# Single-residue swaps in a minibinder against a pyridoxamine 5'-phosphate oxidase N-terminal domain-containing protein

The target was a pyridoxamine 5'-phosphate oxidase N-terminal domain-containing protein.

Target sequence: MELPELAKTLLAGKNFATIATLMPSGAPQASVIWIDAEGDTIVFNTAEGRIKPNNMRRDARVAITVHNAENPYQQAMIQGHVTEMVHEGAEEHIDAMAKKYMGVDSYPFRQEGEQRVIVRIVADKVGLMDP

Starting binder sequence: NTEEQFFDLMFMAGGLASGKDAKEAAKFFKLLNKERNEKFKELEESGGSEAARDKIYSEMIPELSELARELRQGASPEIMRRYIDRLLSILRNQ

Predicted complex (target, then binder):
């Protein structure tokens, strides 16, 4: 579905998001991420060999919350699914995310041999809180 | 998994260190990451790796958590350097 404008604003801003993915047992696993929007597509970056990408390949369903860091009552609550997990451009993408969140041109936490991956997510349902 | 927890904390600490001190923060985090990569390469080459990596991350996670808390409160570059030095000491003493 298309993202409401407030959701795009929150995703594009310098706000921490929480993503929930599903473990093999079906148990939810939640963690904090850097996030962004590409039009109506939700995007973040991770690395191969981690819990989140393994979970998302097995079960594409995710839940995301993001709130305005300056006003935590302004938030988006998103149910969605992963549509794409790609390596092409992922090194440039994590650098762009570091620019957004840290204000630096290059992501400083690379592991030797690490393979970055872009995760793209489409929203199925969006709830907003905007007091 | 301690590795994922460590990187989740690195993401949060990096995002909290933004603003006028961002370049200094990035310098410290790059140094920490370089030392970690070198240590883990040494461990791999010596035939031991998974349990040793887990132990290292388990020791670093509390210090990184405290750094994130300090950065949220507006930590100076001097405070950041102290925590980075503690993290480096953990790596170097393995």
């Amino acid at each position: 579905m298309e993202l409401p404008e407030l959701a795009k604003t929150l995703l594009a801003g310098k706000n921490f998001a929480t993503i929930a993915t599903l473990m093999p047992s079906g148990a939810p696993q939640a963690s904090v991420i850097w996030i962004d929007a590409e039009g109506d597509t939700i995007v973040f970056n991770t690395a191969e060999g981690r819990i989140k990408p393994n979970n998302m390949r097995r079960d594409a369903r995710v839940a995301i919350t993001v709130h305005n860091a300056e006003n935590p009552y302004q938030q988006a609550m998103i149910q969605g699914h992963v549509t794409e997990m790609v390596h092409e451009g992922a090194e440039e993408h994590i650098d762009a995310m570091a620019k957004k969140y840290m204000g630096v041109d290059s992501y400083p936490f690379r592991q030797e041999g690490e393979q970055r991956v872009i995760v793209r997510i489409v929203a199925d349902k969006v709830g907003l809180m905007d007091p | 998994n301690t590795e994922e927890q460590f990187f989740d904390l690195m993401f949060m600490a990096g995002g909290l260190a933004s603003g006028k001190d961002a370049k200094e923060a990035a310098k410290f985090f790059k140094l920490l990451n370089k030392e970690r990569n070198e240590k883990f390469k040494e461990l791999e080459e010596s035939g031991g790796s998974e349990a040793a990596r887990d132990k290292i991350y388990s020791e670093m996670i509390p210090e990184l958590s405290e750094l994130a808390r300090e950065l949220r409160q507006g930590a100076s570059p001097e405070i950041m350097r102290r925590y980075i030095d503690r993290l480096l000491s953990i790596l170097r003493n393995q």

All structures and binding outcomes reported here were computed, and none was measured.

## 1. S49Y

Binder S49 lay in a loop, with unknown contacts because the starting design, the initial reference, could not be placed reliably on the target. S49Y was expected to reduce affinity, and the reference was kept. The variant had no reliable placement either, so the comparison was uncertain and had no structural explanation.

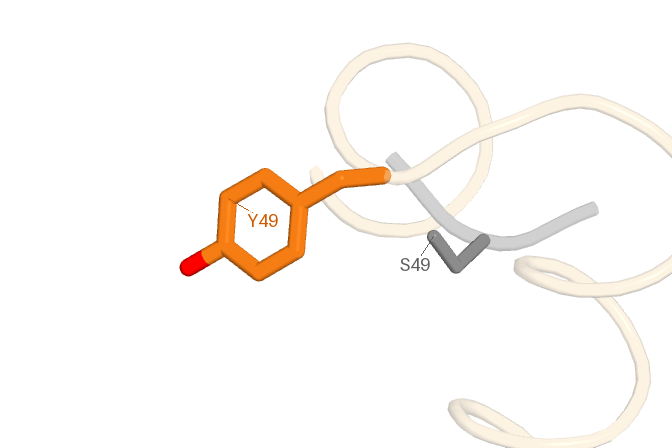
S49Y, with no target residue near enough to draw; close-ups show the old side chain in gray, the new one in orange and target residues in blue. In every panel, a dashed line is a polar contact in that particular model; only those that persist from model to model count as bonds in the text.

## 2. A26D

Binder A26, in helix 2, likewise had no contacts that could be assigned. The swap to aspartate was expected to enhance affinity, and this design became the reference. A credible complex now emerged, with D26 resting against target V104. That contact does not explain why an acidic side chain helped.

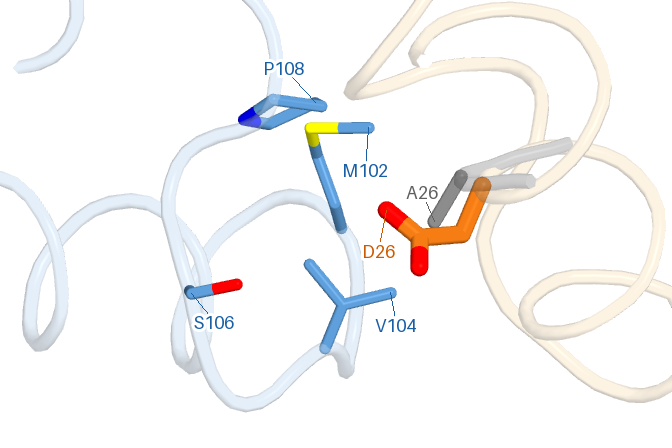
A26D with target M102, V104, S106 and P108.

## 3. F29K

In helix 2, binder F29 lay against target M102, P108 and F109. Replacing it with lysine was expected to reduce affinity sharply. No dependable binding mode remained, probably because a flexible, charged side chain could not stand in for an aromatic ring on this nonpolar patch.

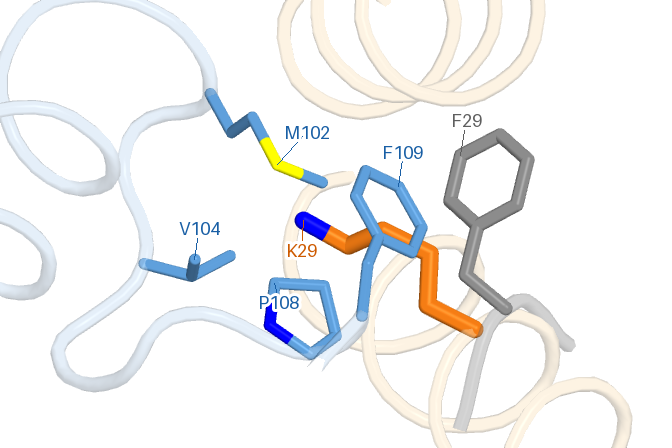
F29K overlaid on the reference pose, with target M102, V104, P108 and F109.

## 4. K30V

Binder K30, also in helix 2, hydrogen-bonded to target S106 and leaned on P108. With valine here, affinity was expected to fall. The binder's position became uncertain. Valine is short, nonpolar and branched close to the backbone, so it may have both fitted this site poorly and weakened the helix.

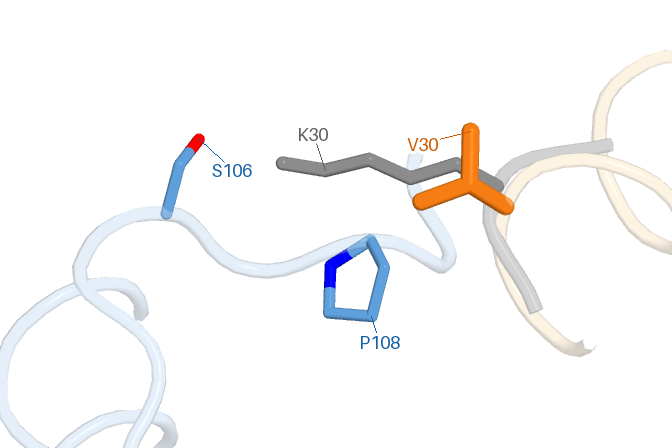
K30V with target S106 and P108.

## 5. E4R

From helix 1, binder E4 formed a salt bridge with target K52, hydrogen-bonded to the I51 backbone and lay against both residues. A large reduction in affinity was expected for E4R. The complex was no longer well defined. Reversing the charge presumably turned attraction to K52 into repulsion.

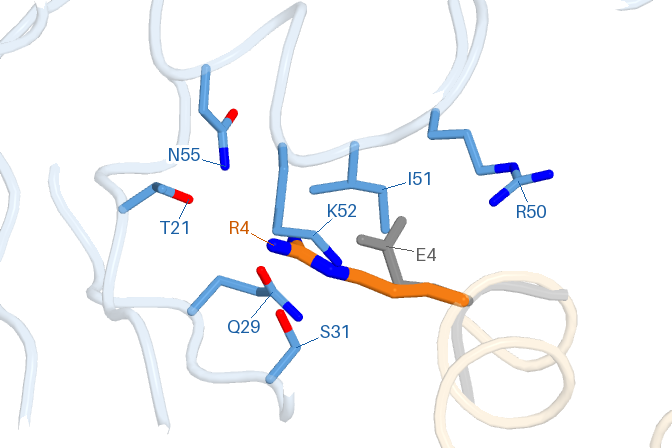
E4R overlaid on the reference pose, with nearby target residues including R50, I51 and K52.

## 6. N37Y

Binder N37, in helix 2, hydrogen-bonded to the backbone of target R110 and E112 and touched Q111 and E112. Tyrosine was expected to reduce affinity greatly, and it left no reliable model of the complex. A compact amide can pair closely with an exposed loop backbone, an arrangement that the bulky ring probably could not reproduce.

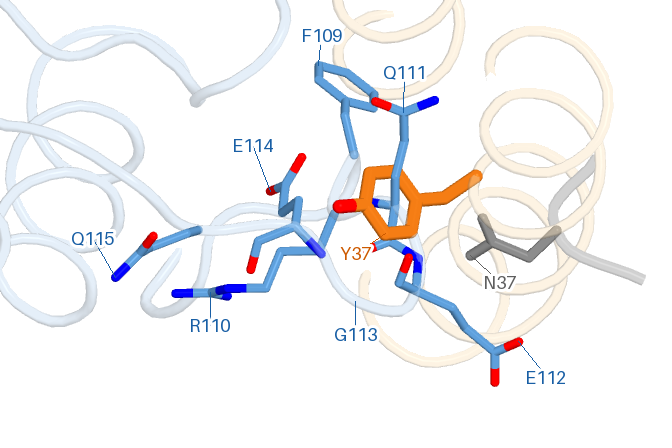
N37Y overlaid on the reference pose, with the target segment from F109 to Q115.

## 7. S18W

The binder loop residue S18 made a hydrogen bond to target K14 and contacted M102. Expected affinity dropped steeply with S18W. The variant could not be docked with confidence, which suggested that the large indole ring did not fit where serine had sat.

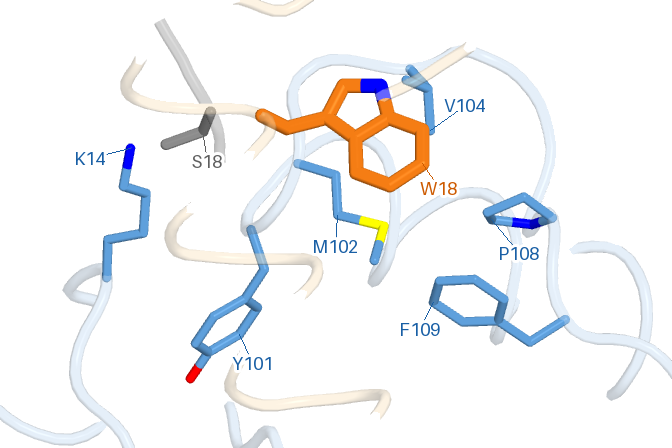
S18W with nearby target residues including K14, Y101 and M102.

## 8. L16I

Binder L16, in helix 1, rested on target F16. Its isomer isoleucine was expected to reduce affinity substantially, and no convincing placement was found. Since size and hydrophobicity were preserved, shape was the likely cause: moving the branch nearer the backbone can disturb both close packing and helix stability.

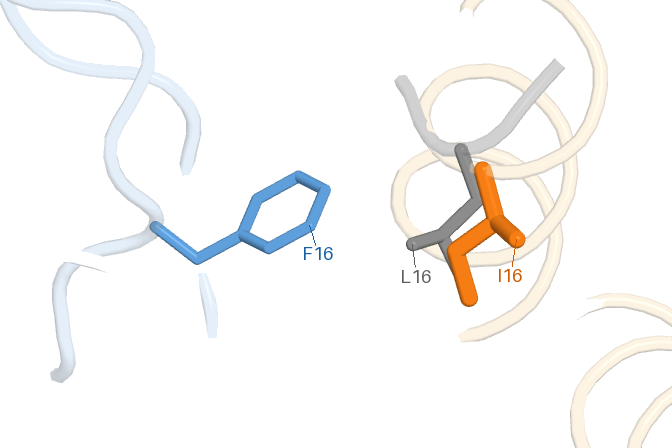
L16I with target F16.

## 9. M10F

Binder M10, in helix 1, contacted target F109. M10F was expected to leave affinity essentially unchanged, and the reference was retained.

F10 kept the contact with target F109 and also reached Y107. Binder F6, F7 and L32 gained contact with F109, while F29 lost it. Binder K30 lost its hydrogen bond to target S106, and binder N33 its packing against P108. The ring seemed to redistribute nonpolar contacts without a net benefit.

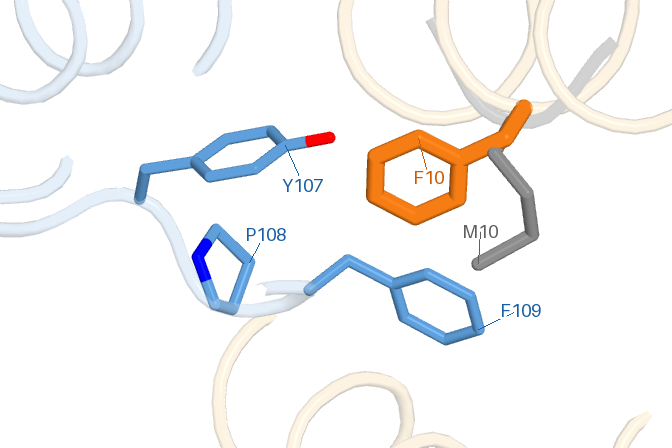
M10F with target Y107, P108 and F109.

## 10. K30I

This swap put isoleucine in place of binder K30, which touched target P108 and hydrogen-bonded to S106. The expected reduction in affinity was large, and the binding mode was unresolved. The S106 bond alone was an unlikely explanation, since M10F had lost it without penalty. Isoleucine and valine share branching near the backbone and lack lysine's reach and charge, any of which may have mattered.

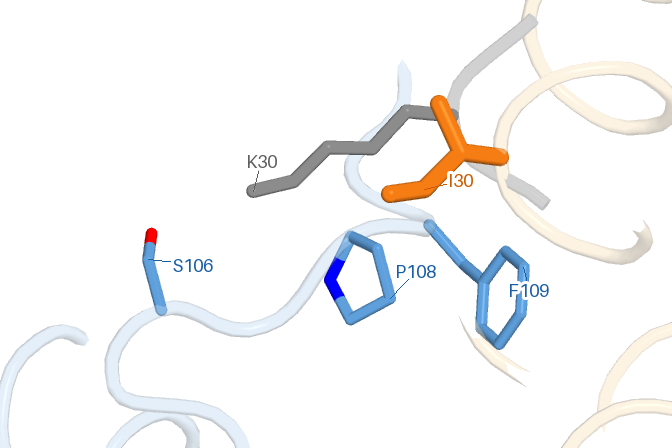
K30I with target S106, P108 and F109.

## 11. D8L

Binder D8, a helical turn from E4, also formed a salt bridge with target K52. Leucine at this position was expected to reduce affinity severely. No trustworthy complex was obtained, plausibly because leucine offered the lysine no countercharge. Together with E4R, this suggested that K52 favored acidic partners at both positions.

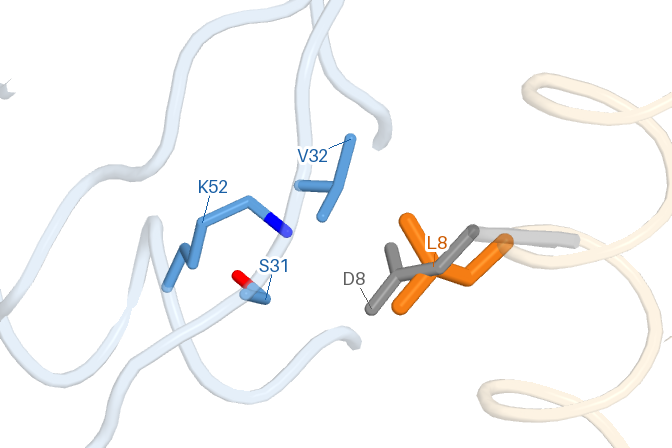
D8L with target S31, V32 and K52.

## 12. M10R

Arginine replaced binder M10, which lay against target F109. Affinity was expected to be greatly reduced, and the binder no longer settled into a clear position. Given that methionine and phenylalanine had performed alike, the site appeared to tolerate different nonpolar shapes but not this charged group.

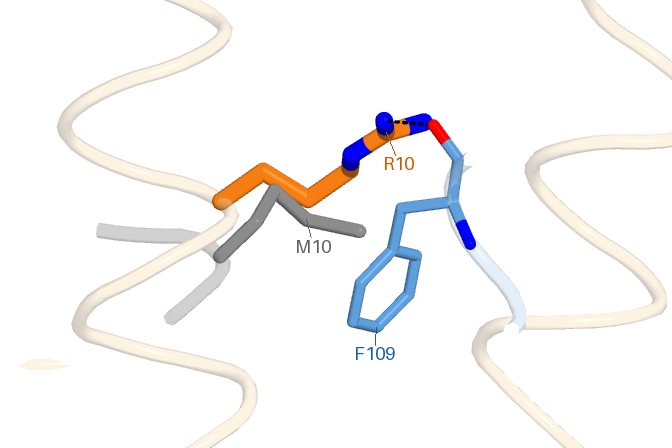
M10R with target F109.

## 13. G14I

Binder G14, in helix 1, only grazed target Y101, M102 and F109. For G14I, a steep decline in affinity was expected. The variant lacked a reliable placement. Glycine's sparse contacts may have reflected a close approach of the helix to the target, with too little room for a branched side chain.

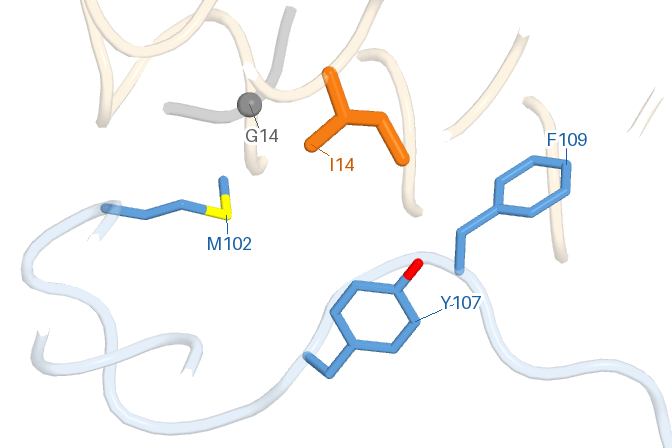
G14I with target M102, Y107 and F109.

## 14. S18D

Here aspartate replaced binder S18, the loop residue that hydrogen-bonded to target K14 and touched M102. No appreciable change in affinity was expected, so the reference stood.

D18 made no persistent target contact, while binder E4 gained a hydrogen bond to the target K52 backbone. Serine's contacts thus appeared dispensable, which pointed to bulk as the problem with tryptophan.

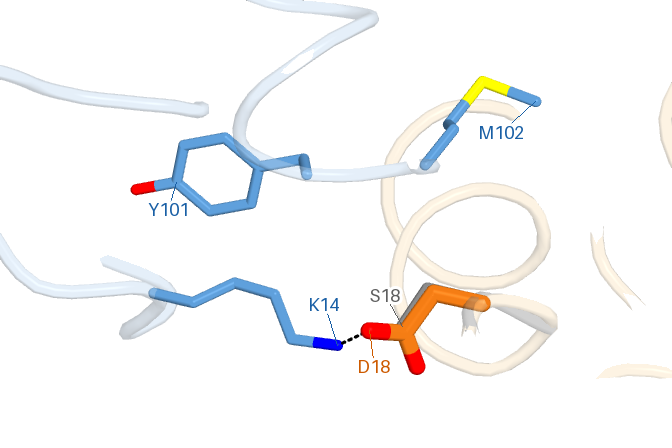
S18D with target K14, Y101 and M102.

## 15. F29N

Binder F29, whose ring met target M102, P108 and F109, was changed to asparagine. This was expected to reduce affinity heavily, and no credible complex resulted. A neutral polar residue had now fared as poorly as a charged one, implicating the loss of a large nonpolar surface in both cases.

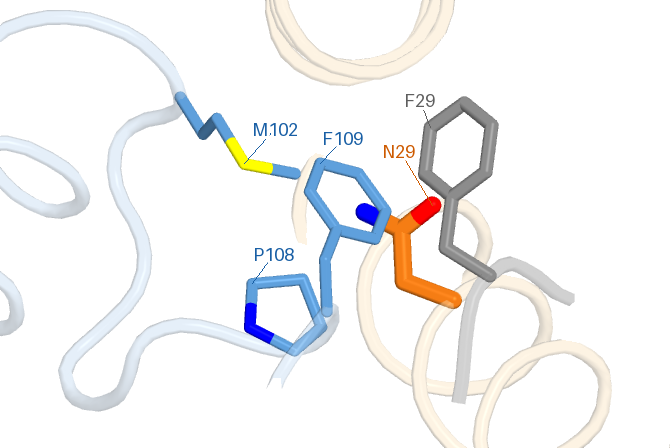
F29N overlaid on the reference pose, with target M102, P108 and F109.

## 16. Y57Q

Binder Y57, in helix 3, only brushed target Q111. Expected affinity stayed about level with Y57Q, which was not carried forward.

Q57 had no lasting target contact. Binder N33 and R36 gained hydrogen bonds to target Q111, and binder F11 gained contact with F109. Meanwhile, binder E3 lost its hydrogen bond to Q111, R36 its packing against Q111, and N37 its bond to the target E112 backbone. Position 57 seemed peripheral, and these shifts may have offset one another.

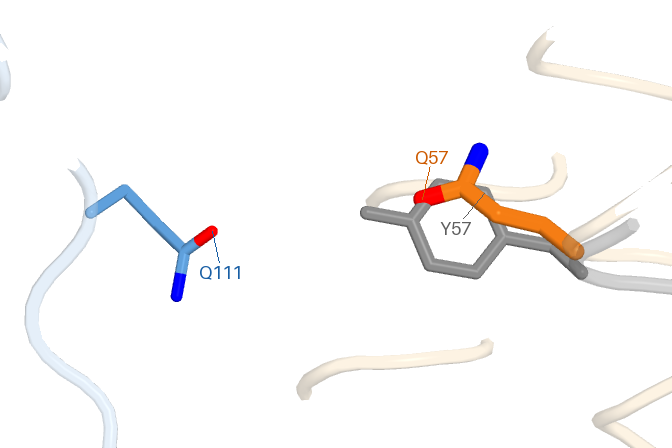
Y57Q with target Q111.

## 17. G15F

In helix 1, binder G15 made faint contact with target K14, F16, W34, Y101 and M102. Phenylalanine was expected to reduce affinity, and it left the binding mode in doubt. Although aromatic neighbors might seem to invite a ring, space was probably too limited, as at G14.

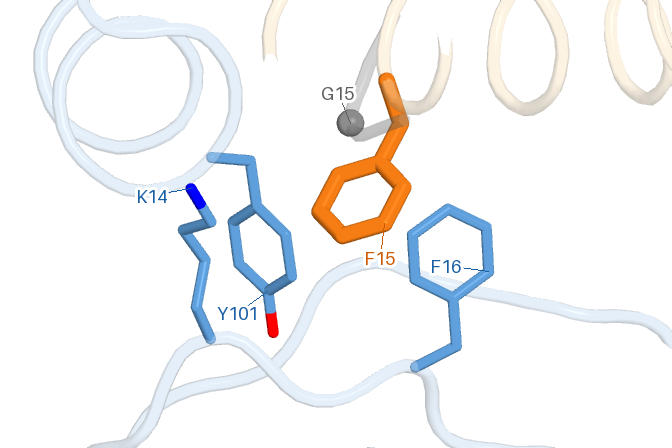
G15F with target K14, F16 and Y101.

## 18. R72A

Binder R72, in helix 3, had no consistent contact with the target. Shortening it to alanine was expected to enhance affinity, and A26D/R72A became the reference.

A72 made no steady contact either. Elsewhere, binder E4 gained a hydrogen bond to the target K52 backbone, and binder F7 met target F109. Each of these contacts had appeared earlier without benefit, so they did not readily explain the result. An indirect effect on the binder's fold or net charge was possible.

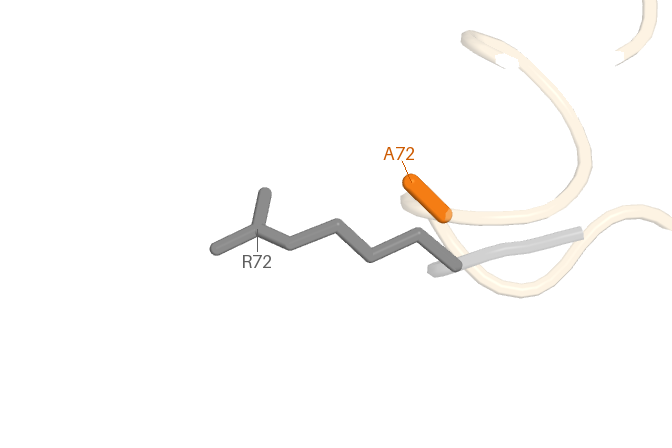
R72A, with no target residue near enough to draw.

## 19. F11E

Binder F11, in helix 1, lay against target W34, Y107 and F109 and hydrogen-bonded to W34 through its own backbone. The swap to glutamate was expected to enhance affinity greatly, and it was carried forward.

E11 preserved all of these contacts and added a hydrogen bond to target Y107. Its methylene groups probably maintained the packing while its carboxylate supplied a partner for the tyrosine hydroxyl, which phenylalanine could not do.

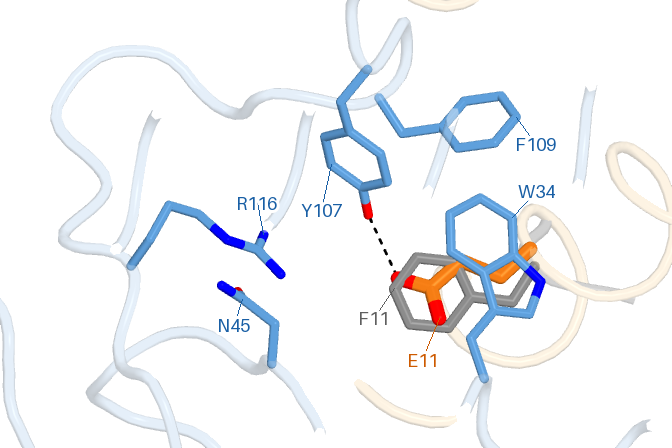
F11E with target W34, N45, Y107, F109 and R116.

## Best design and target preferences

The best design overall was F11E/A26D/R72A. Its interface was modelled with confidence, and its expected affinity was far above that of the starting design.

Final binder sequence: NTEEQFFDLMEMAGGLASGKDAKEADKFFKLLNKERNEKFKELEESGGSEAARDKIYSEMIPELSELARELAQGASPEIMRRYIDRLLSILRNQ

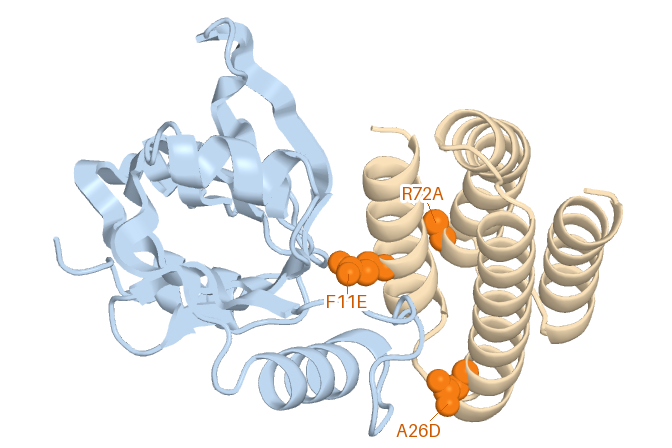
The final complex, with the target in pale blue, the binder in pale orange and the side chains at 11, 26 and 72 as orange spheres.

The predictions favored an interface carried by binder helices 1 and 2. On helix 1, they favored acidic E4 and D8 facing target K52, and E11 among target W34, Y107 and F109, hydrogen-bonded to Y107. The preferred nonpolar contacts were methionine or phenylalanine at binder position 10 against target F109, leucine at 16 against target F16, and phenylalanine at 29 against target M102, P108 and F109.

On helix 2, the predictions also favored D26 beside target V104, K30 over target P108, and the small amide of N37 along the target backbone at R110 and E112. Binder N1, E3, F7, M12, N33 and R36 contacted the target too, but were never varied. Outside the interface, alanine was preferred to arginine at binder position 72.

The changes disfavored in the binder were added bulk at 14, 15, 18 or 37, branching near the backbone at 16 or 30, arginine at 10, polar residues at 29, and loss of the negative charge at 4 or 8.